# Substitutions in a minibinder against a nuclear transport factor 2 family protein

The binder covered a largely apolar surface of helices, strands and proline-rich loops on a nuclear transport factor 2 family protein from Actinokineospora. All structures and outcomes here are computational predictions, not experimental measurements.

Target sequence: MKWRSWREAGVVVALVGAAVARSSGAEAVPALSSTEVATWVSDHLRARADVGTGAEPGTAAARLPGSMTGGFAARTATALTVLDAADERYRAHPLAGHDAADLDITVERITVSGTSAHAVVAERTTLHFTAAGEQNPGVPEAEGYSLVHDFELVVVDGRWLLADSRPRLAPSGGPPPLTQADHRGGR

Starting binder, 69 residues: SDRRREIFERIEAALRSSEPELRRAVRRYPIEDLFDALDALEARGRARDASRLKSTIYWEHVYRPVERE

A model of the two together, with the target as the first chain:
């Protein structure tokens, strides 16, 4: 049975890799570490949160994971500059704007198919308002959001790289940030 | 001004309606006009509505546009 023989040898992976890399010697698809994926997606989402809390887009971009395709890295750098501009307009209001973010990132699933992979990533992020305090009693301490992201990975030159990400938004535009400041007591 | 009043009234109606309606209303206006509505809510002591509007402005004018790029 041709299929069983194919499965018994790392030859399946090497043959698929060889087809991509052209007939050279056996080439195995590299193993994809869930720990490395978790690090890469966390670094990516942290960079976004950093710009959203006042970091310079160039500084945040320098901290992006090195394991990104060139196209995705370029799109991400552009997205960070767009975010910075939007965030500057938002924080122009004296009661708007955040100065800190707490991220809780969970990689819920990784599915590998040949030289492609897909990661389902849950983000729970708490954004702390710069203006929170007794002088601004209508401003909550923080607000948060929960969001699921689809990350795509591809093998390039024998290495797994992040190639794309998209948040799972509802058709109406996705969820608003959730307020976590349940201790706003008395007012 | 008539523009500020019209926008405030639309935002206020959306606040009474639903989260999807609030998102749609917020998406349609420039952020500067939404800040005028935010100021009006704050001046009226409507802290909860102001907080909801502020959060919705963040989502629709900061977070969401980046995902479209």
């Amino acid at each position: 049975m041709k299929w069983r023989s194919w499965r018994e040898a790392g030859v399946v992976v090497a043959l698929v890799g060889a087809a991509v890399a052209r007939s050279s010697g056996a080439e195995a698809v590299p193993a994809l570490s869930s720990t490395e994926v978790a690090t890469w997606v966390s670094d990516h989402l942290r960079a976004r949160a950093d710009v959203g809390t006042g970091a310079e887009p160039g500084t945040a971009a320098a901290r992006l994971p090195g394991s990104m395709t060139g196209g995705f890295a370029a799109r991400t750098a552009t997205a960070l500059t767009v975010l910075d501009a939007a965030d500057e307009r938002y924080r122009a209001h004296p009661l708007a704007g955040h100065d800190a973010a707490d991220l809780d990132i969970t990689v819920e699933r990784i599915t590998v198919s040949g030289t492609s992979a897909h990661a389902v990533v849950a983000e729970r992020t708490t954004l702390h308002f710069t203006a929170a305090g007794e002088q601004n009693p209508g401003v909550p301490e923080a607000e948060g959001y929960s969001l699921v992201h689809d990350f795509e990975l591809v093998v390039v030159d024998g290495r797994w790289l992040l190639a794309d990400s998209r948040p799972r938004l509802a058709p109406s535009g996705g969820p608003p940030p959730l307020t976590q400041a349940d201790h706003r007591g008395g007012r | 001004s008539d523009r500020r009043r019209e926008i405030f009234e639309r935002i206020e109606a959306a606040l009474r309606s639903s989260e999807p309606e609030l998102r749609r209303a917020v998406r349609r206006y420039p952020i500067e006009d939404l800040f005028d509505a935010l100021d009006a809510l704050e001046a009226r002591g409507r802290a909860r509505d102001a907080s909801r509007l502020k959060s919705t402005i963040y989502w629709e004018h900061v977070y969401r546009p980046v995902e479209r790029e």

Each step altered the best design so far, called the template, and was compared with it. Substitutions always refer to the binder.

## Step 1: R27->N + W59->M

The calculation disfavored this pair. In helix 2, N27 lost arginine's hydrogen bond to the backbone of target S172. In helix 4, W59 had spread across target L147, L169 and G174 to P177, whereas methionine met Y145, P175 and L178. A broad ring probably suits those prolines better, though neither substitution was tested alone.

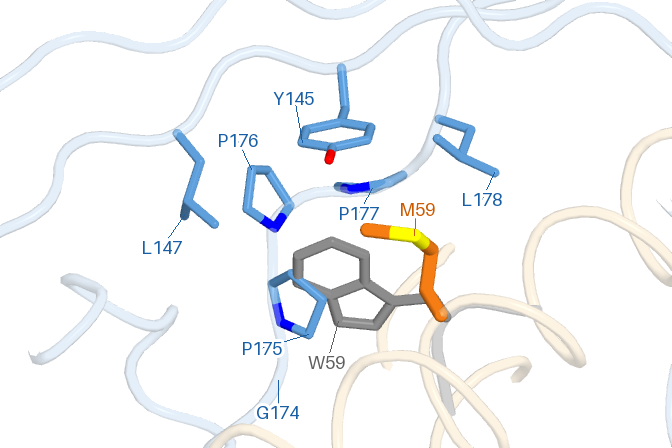
W59->M near target L147 and P175 to P177, with the old side chain gray, the new one orange and target residues blue. In every panel, a dashed line is a polar contact in that particular model; the text follows the consensus of the predictions, so the two can differ.

## Step 2: E42->R + V66->A

The modelled interface deteriorated. Position 42, in helix 3, touched target L95 with either charge. In helix 4, valine had reached target R48, A79, V82 and L83, while alanine kept only L83, although the binder's E69 now met A79. Either substitution could have been responsible.

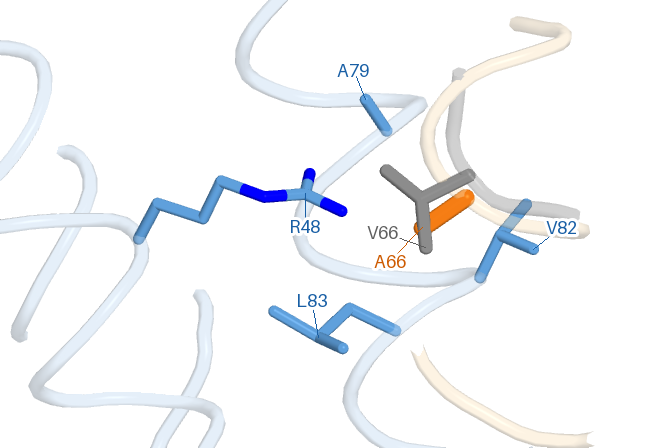
V66->A beside target R48, A79, V82 and L83.

## Step 3: V62->N

This substitution was strongly disfavored by the calculation. V62, in helix 4, had nestled against target A86, D87 and Y90, and with asparagine the model found no reliable placement. Burying a polar amide there was probably costly.

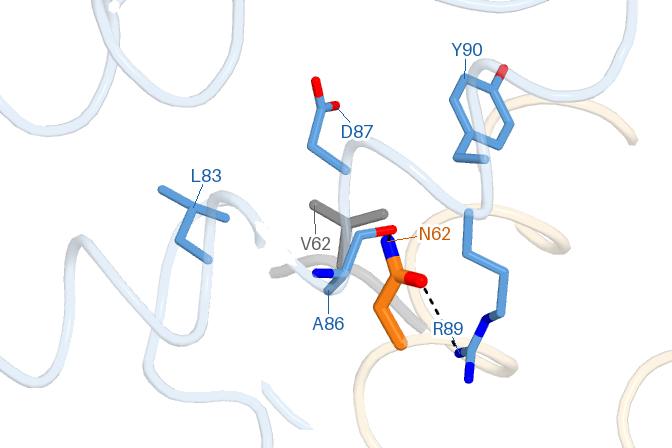
V62->N near target A86, D87 and Y90.

## Step 4: V62->M

With methionine, the modelled interface deteriorated sharply. The longer side chain met target L83 and A86 but left D87 and Y90, and binder contacts with target L95, S172 and G173 disappeared. Together with the asparagine result, this suggested that the site needs compactness as well as hydrophobicity.

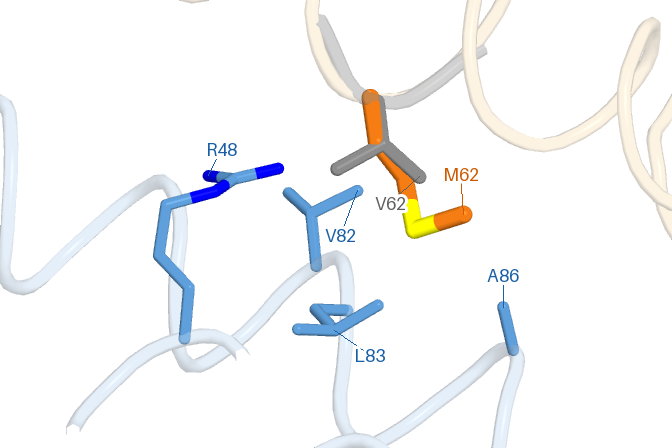
V62->M near target L83 and A86, with the old binder laid onto the new pose.

## Step 5: Y58->W

The calculation favored tryptophan. This helix 4 position kept its contacts with target Y90, H98 and L127 and added Y145, so the larger ring apparently filled the aromatic-lined site more fully. This design became the template.

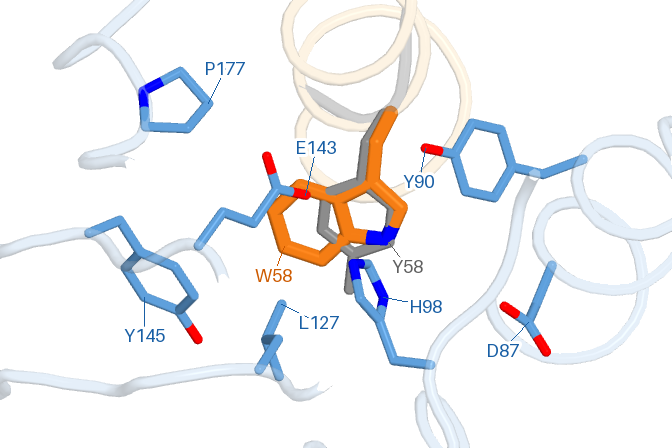
Y58->W among target Y90, H98, L127 and Y145.

## Step 6: R27->Q

The modelled interface was essentially unchanged. In this template, R27 of helix 2 had no stable contact with the target, and glutamine made none either. The template stayed.

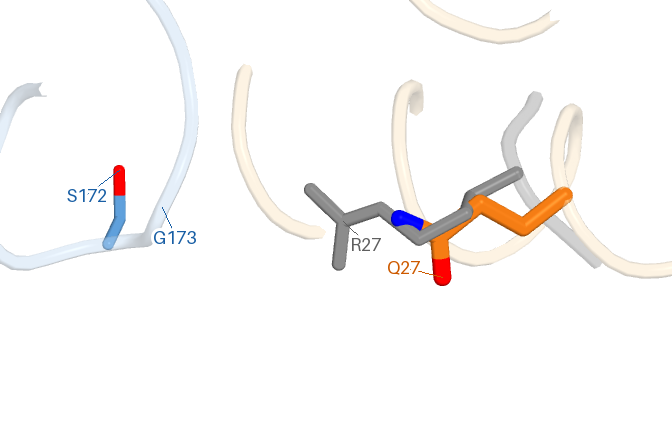
R27->Q near target S172 and G173.

## Step 7: S51->N + E69->Q

The modelled interface improved. In helix 4, serine had only grazed target P140, whereas asparagine rested on it and hydrogen-bonded to the backbone of G138. At the binder's tail, glutamine settled on target A79 and V82, an apolar patch that may accept an amide more readily than a charge. Their shares could not be separated, and both entered the template.

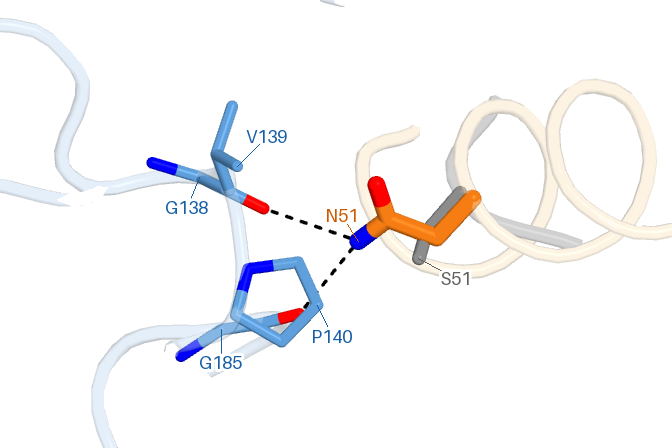
S51->N beside target G138, V139 and P140.

## Step 8: D39->E + S55->L

These substitutions were disfavored by the calculation. In helix 3, E39 preserved the hydrogen bond to target H93 and added packing. In helix 4, leucine lay against target E143 and Y145 but could not replace serine's hydrogen bond to E143. The binder also shifted, losing its bond to target G138, so the cost may have been spread across the interface.

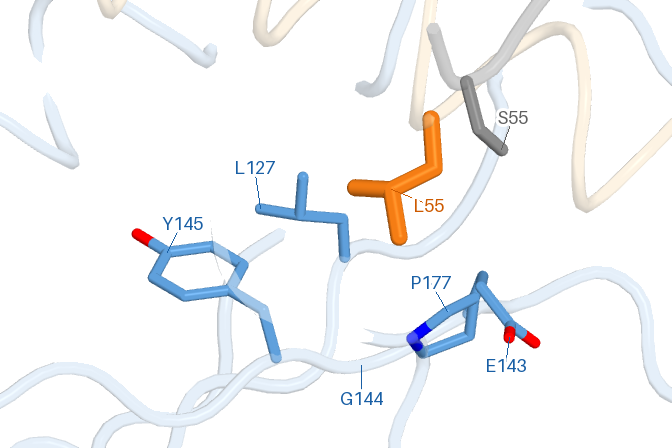
S55->L near target E143, Y145 and P177.

## Step 9: R48->A + K54->R + S55->R

The calculation was indifferent to this helix 4 trio. Binder position 48 had no lasting target contact either way, and R54 reproduced lysine's contacts with target Y90, L95, A96 and F129. R55 traded the hydrogen bond to target E143 for packing on E143 and L178, suggesting that the bond was dispensable. Nothing was carried forward.

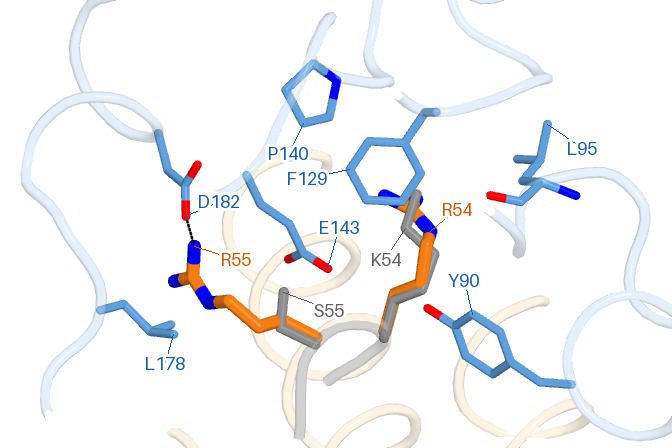
K54->R + S55->R near target Y90, F129, E143 and L178.

## Step 10: I7->V

No real change was predicted. Position 7, in helix 1, did not engage the target with either side chain, and isoleucine stayed.

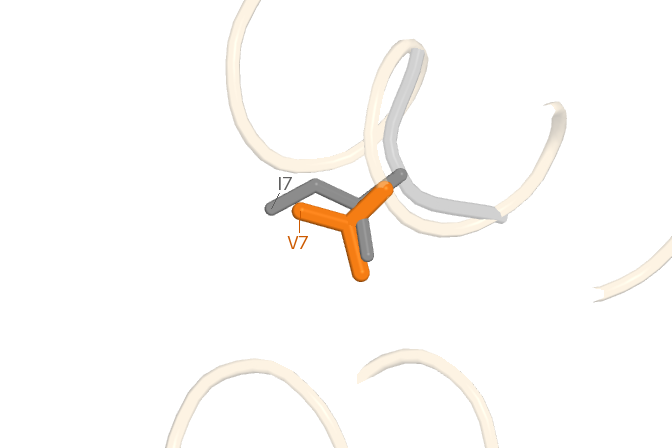
I7->V, with no target residue close enough to be drawn.

## Step 11: R23->A + K54->R + Q69->N

The modelled interface held level, and the template stayed. In helix 2, A23 touched target G173 in place of arginine's hydrogen bond to the G174 backbone. R54 remained on target Y90 and F129, while the shorter N69 left A79 and V82. A new bond from binder E60 to the backbone of target G174 may have compensated.

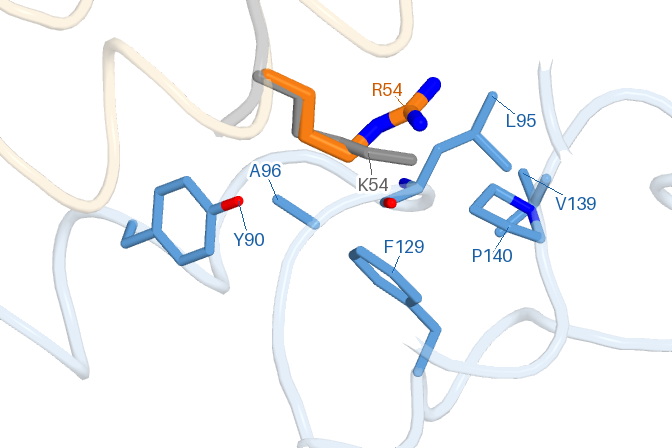
K54->R beside target Y90, L95 and F129.

## Step 12: P20->D + F35->D

The calculation heavily disfavored the aspartates. D20, in helix 2, turned packing on target S172 into a hydrogen bond. In helix 3, D35 kept target H93 but lost Y90, as did the binder's I31 and K54. Replacing a ring with a charge probably disrupted the cluster around that tyrosine, although D20 may have contributed.

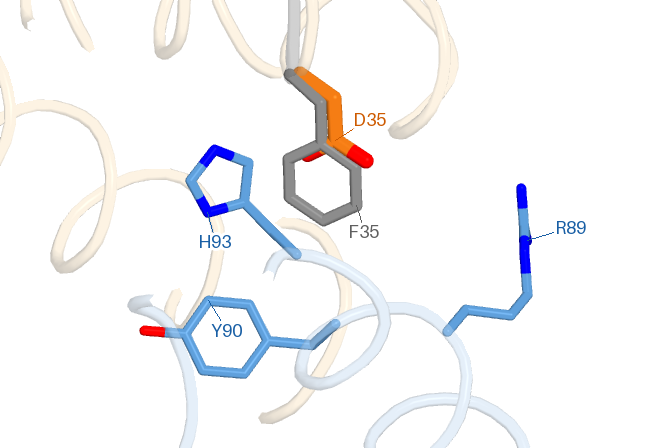
F35->D near target R89, Y90 and H93.

## Step 13: L38->F + K54->R + V66->A

This combination was favored by the calculation. In helix 3, F38 extended leucine's contact with target H93 to L95. R54 stayed on target Y90, A96 and F129 without the hydrogen bond to L95, and A66 again touched only L83. The added aromatic surface is a plausible cause, since the other substitutions had appeared in neutral or disfavored designs, but it was never isolated. All three joined the template.

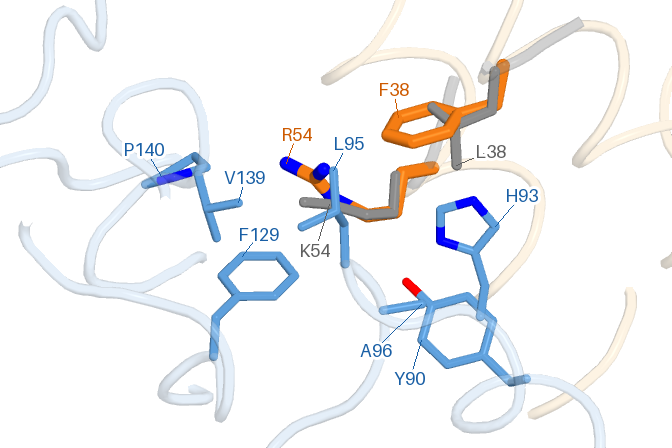
K54->R + L38->F near target Y90, H93, L95 and F129.

## Step 14: E19->L + R48->E + R64->L

The calculation showed no clear preference. L19, in helix 2, pressed on target P176, which glutamate had only brushed. In helix 4, binder position 48 remained unengaged, and position 64 swapped a glancing contact with target S172 and G173 for one with L169. These peripheral changes were not kept.

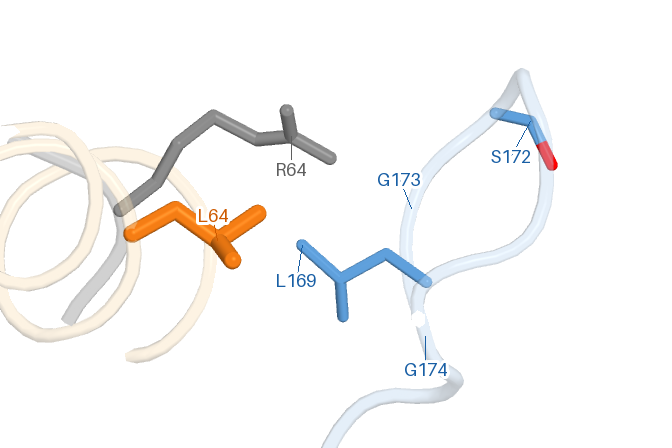
R64->L near target L169, S172 and G173.

## Step 15: R54->A + R64->E

Here the modelled interface deteriorated. The backbone of residue 54 still hydrogen-bonded to target Y90, but alanine lost the packing on Y90, A96 and F129. E64 only skimmed target P175. The missing side chain at 54 seemed the likelier cause, though the added negative charge could also have mattered.

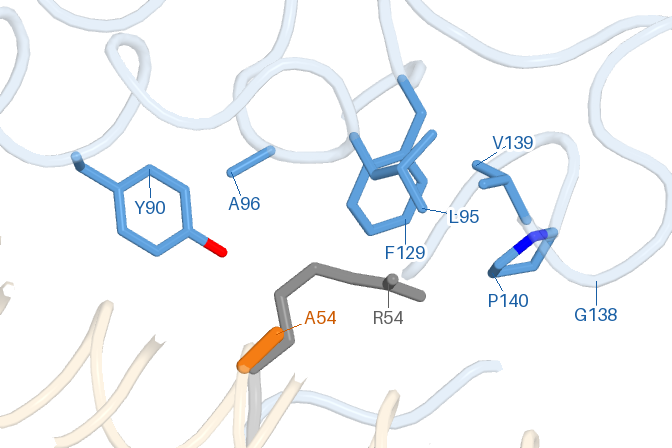
R54->A beside target Y90, A96 and F129.

## Step 16: I31->R + R54->L

The pair was disfavored by the calculation. In helix 3, I31 had lain against target R89 and Y90, whereas arginine lost Y90 and brought its positive charge close to R89. L54 retained the old packing and added target V139, which made charge repulsion at 31 the more likely explanation.

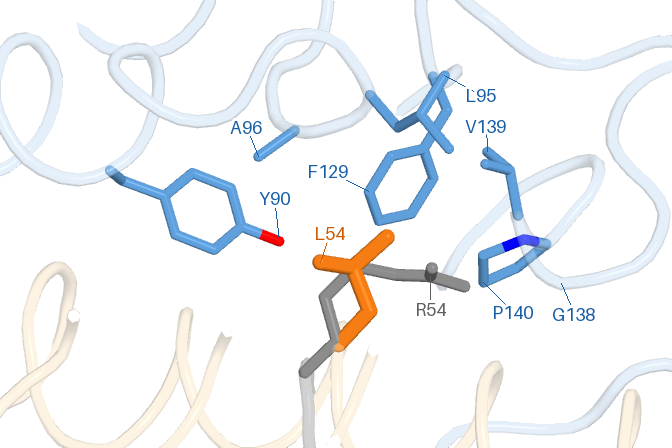
R54->L among target Y90, A96, F129 and V139.

## Step 17: E19->R

Reversing this helix 2 charge left the modelled interface about as it was. Both side chains only brushed target P176, and the template stayed.

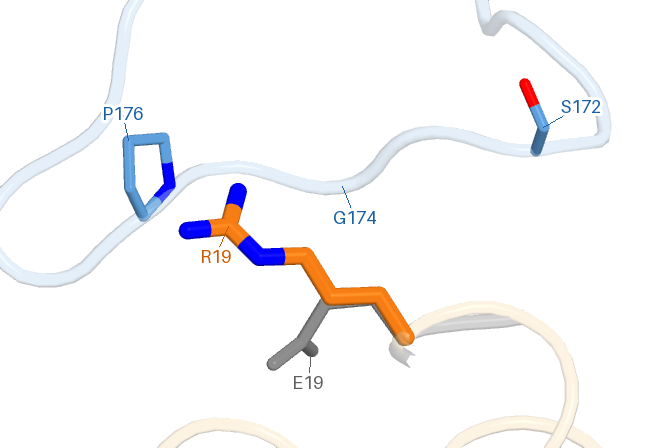
E19->R near target P176.

## Step 18: F35->I

The calculation disfavored isoleucine. From helix 3, phenylalanine had spanned target Y90, H93 and A96, but the shorter, branched side chain reached only H93. As with aspartate, the loss of Y90 suggested that the ring's reach mattered.

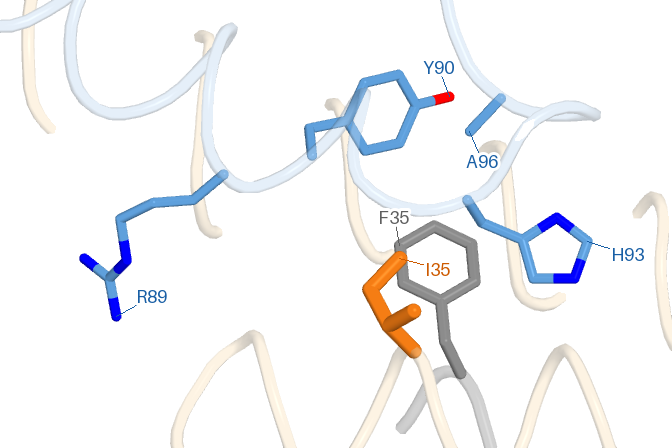
F35->I near target Y90, H93 and A96.

## The resulting design

The best design was the template from step 13, carrying L38->F + S51->N + K54->R + Y58->W + V66->A + E69->Q. The calculation favored it far above the start and modelled its interface with confidence.

Final binder: SDRRREIFERIEAALRSSEPELRRAVRRYPIEDLFDAFDALEARGRARDANRLRSTIWWEHVYRPAERQ

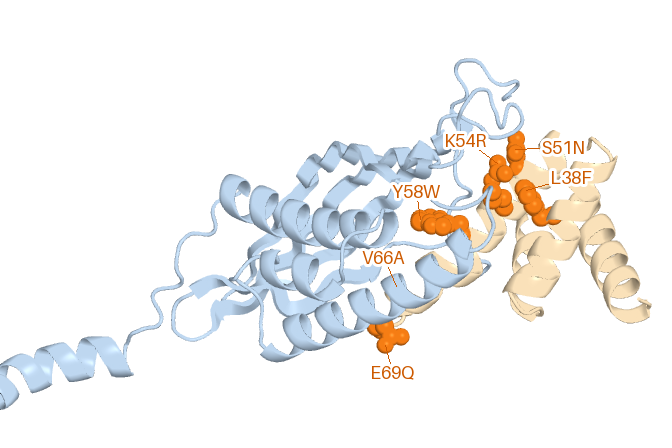
The final complex, with the target pale blue, the binder pale orange and side chains that differ from the start as orange spheres.

## What this target wants from a binder

The predictions favored enclosing target Y90 with binder helices 3 and 4, through I31, F35, R54, I57, W58 and V62. Single substitutions gave the firmest preferences: phenylalanine at 35, tryptophan at 58 and a compact, apolar valine at 62.

Combined substitutions offered weaker support for an apolar residue at 31, phenylalanine at 38 against target H93 and L95, and lysine or arginine at 54, whose long stems lay on target F129. The same caution applies to tryptophan at 59 on the target's proline loop, and to the amides at 51 and 69. Binder positions 7, 19, 27 and 48 appeared tolerant.

The calculation most clearly disfavored asparagine or methionine at 62 and losing the ring at 35. Positive charge beside target R89, alanine at 54 and leucine at 55 also look worth avoiding, though each appeared only alongside another substitution.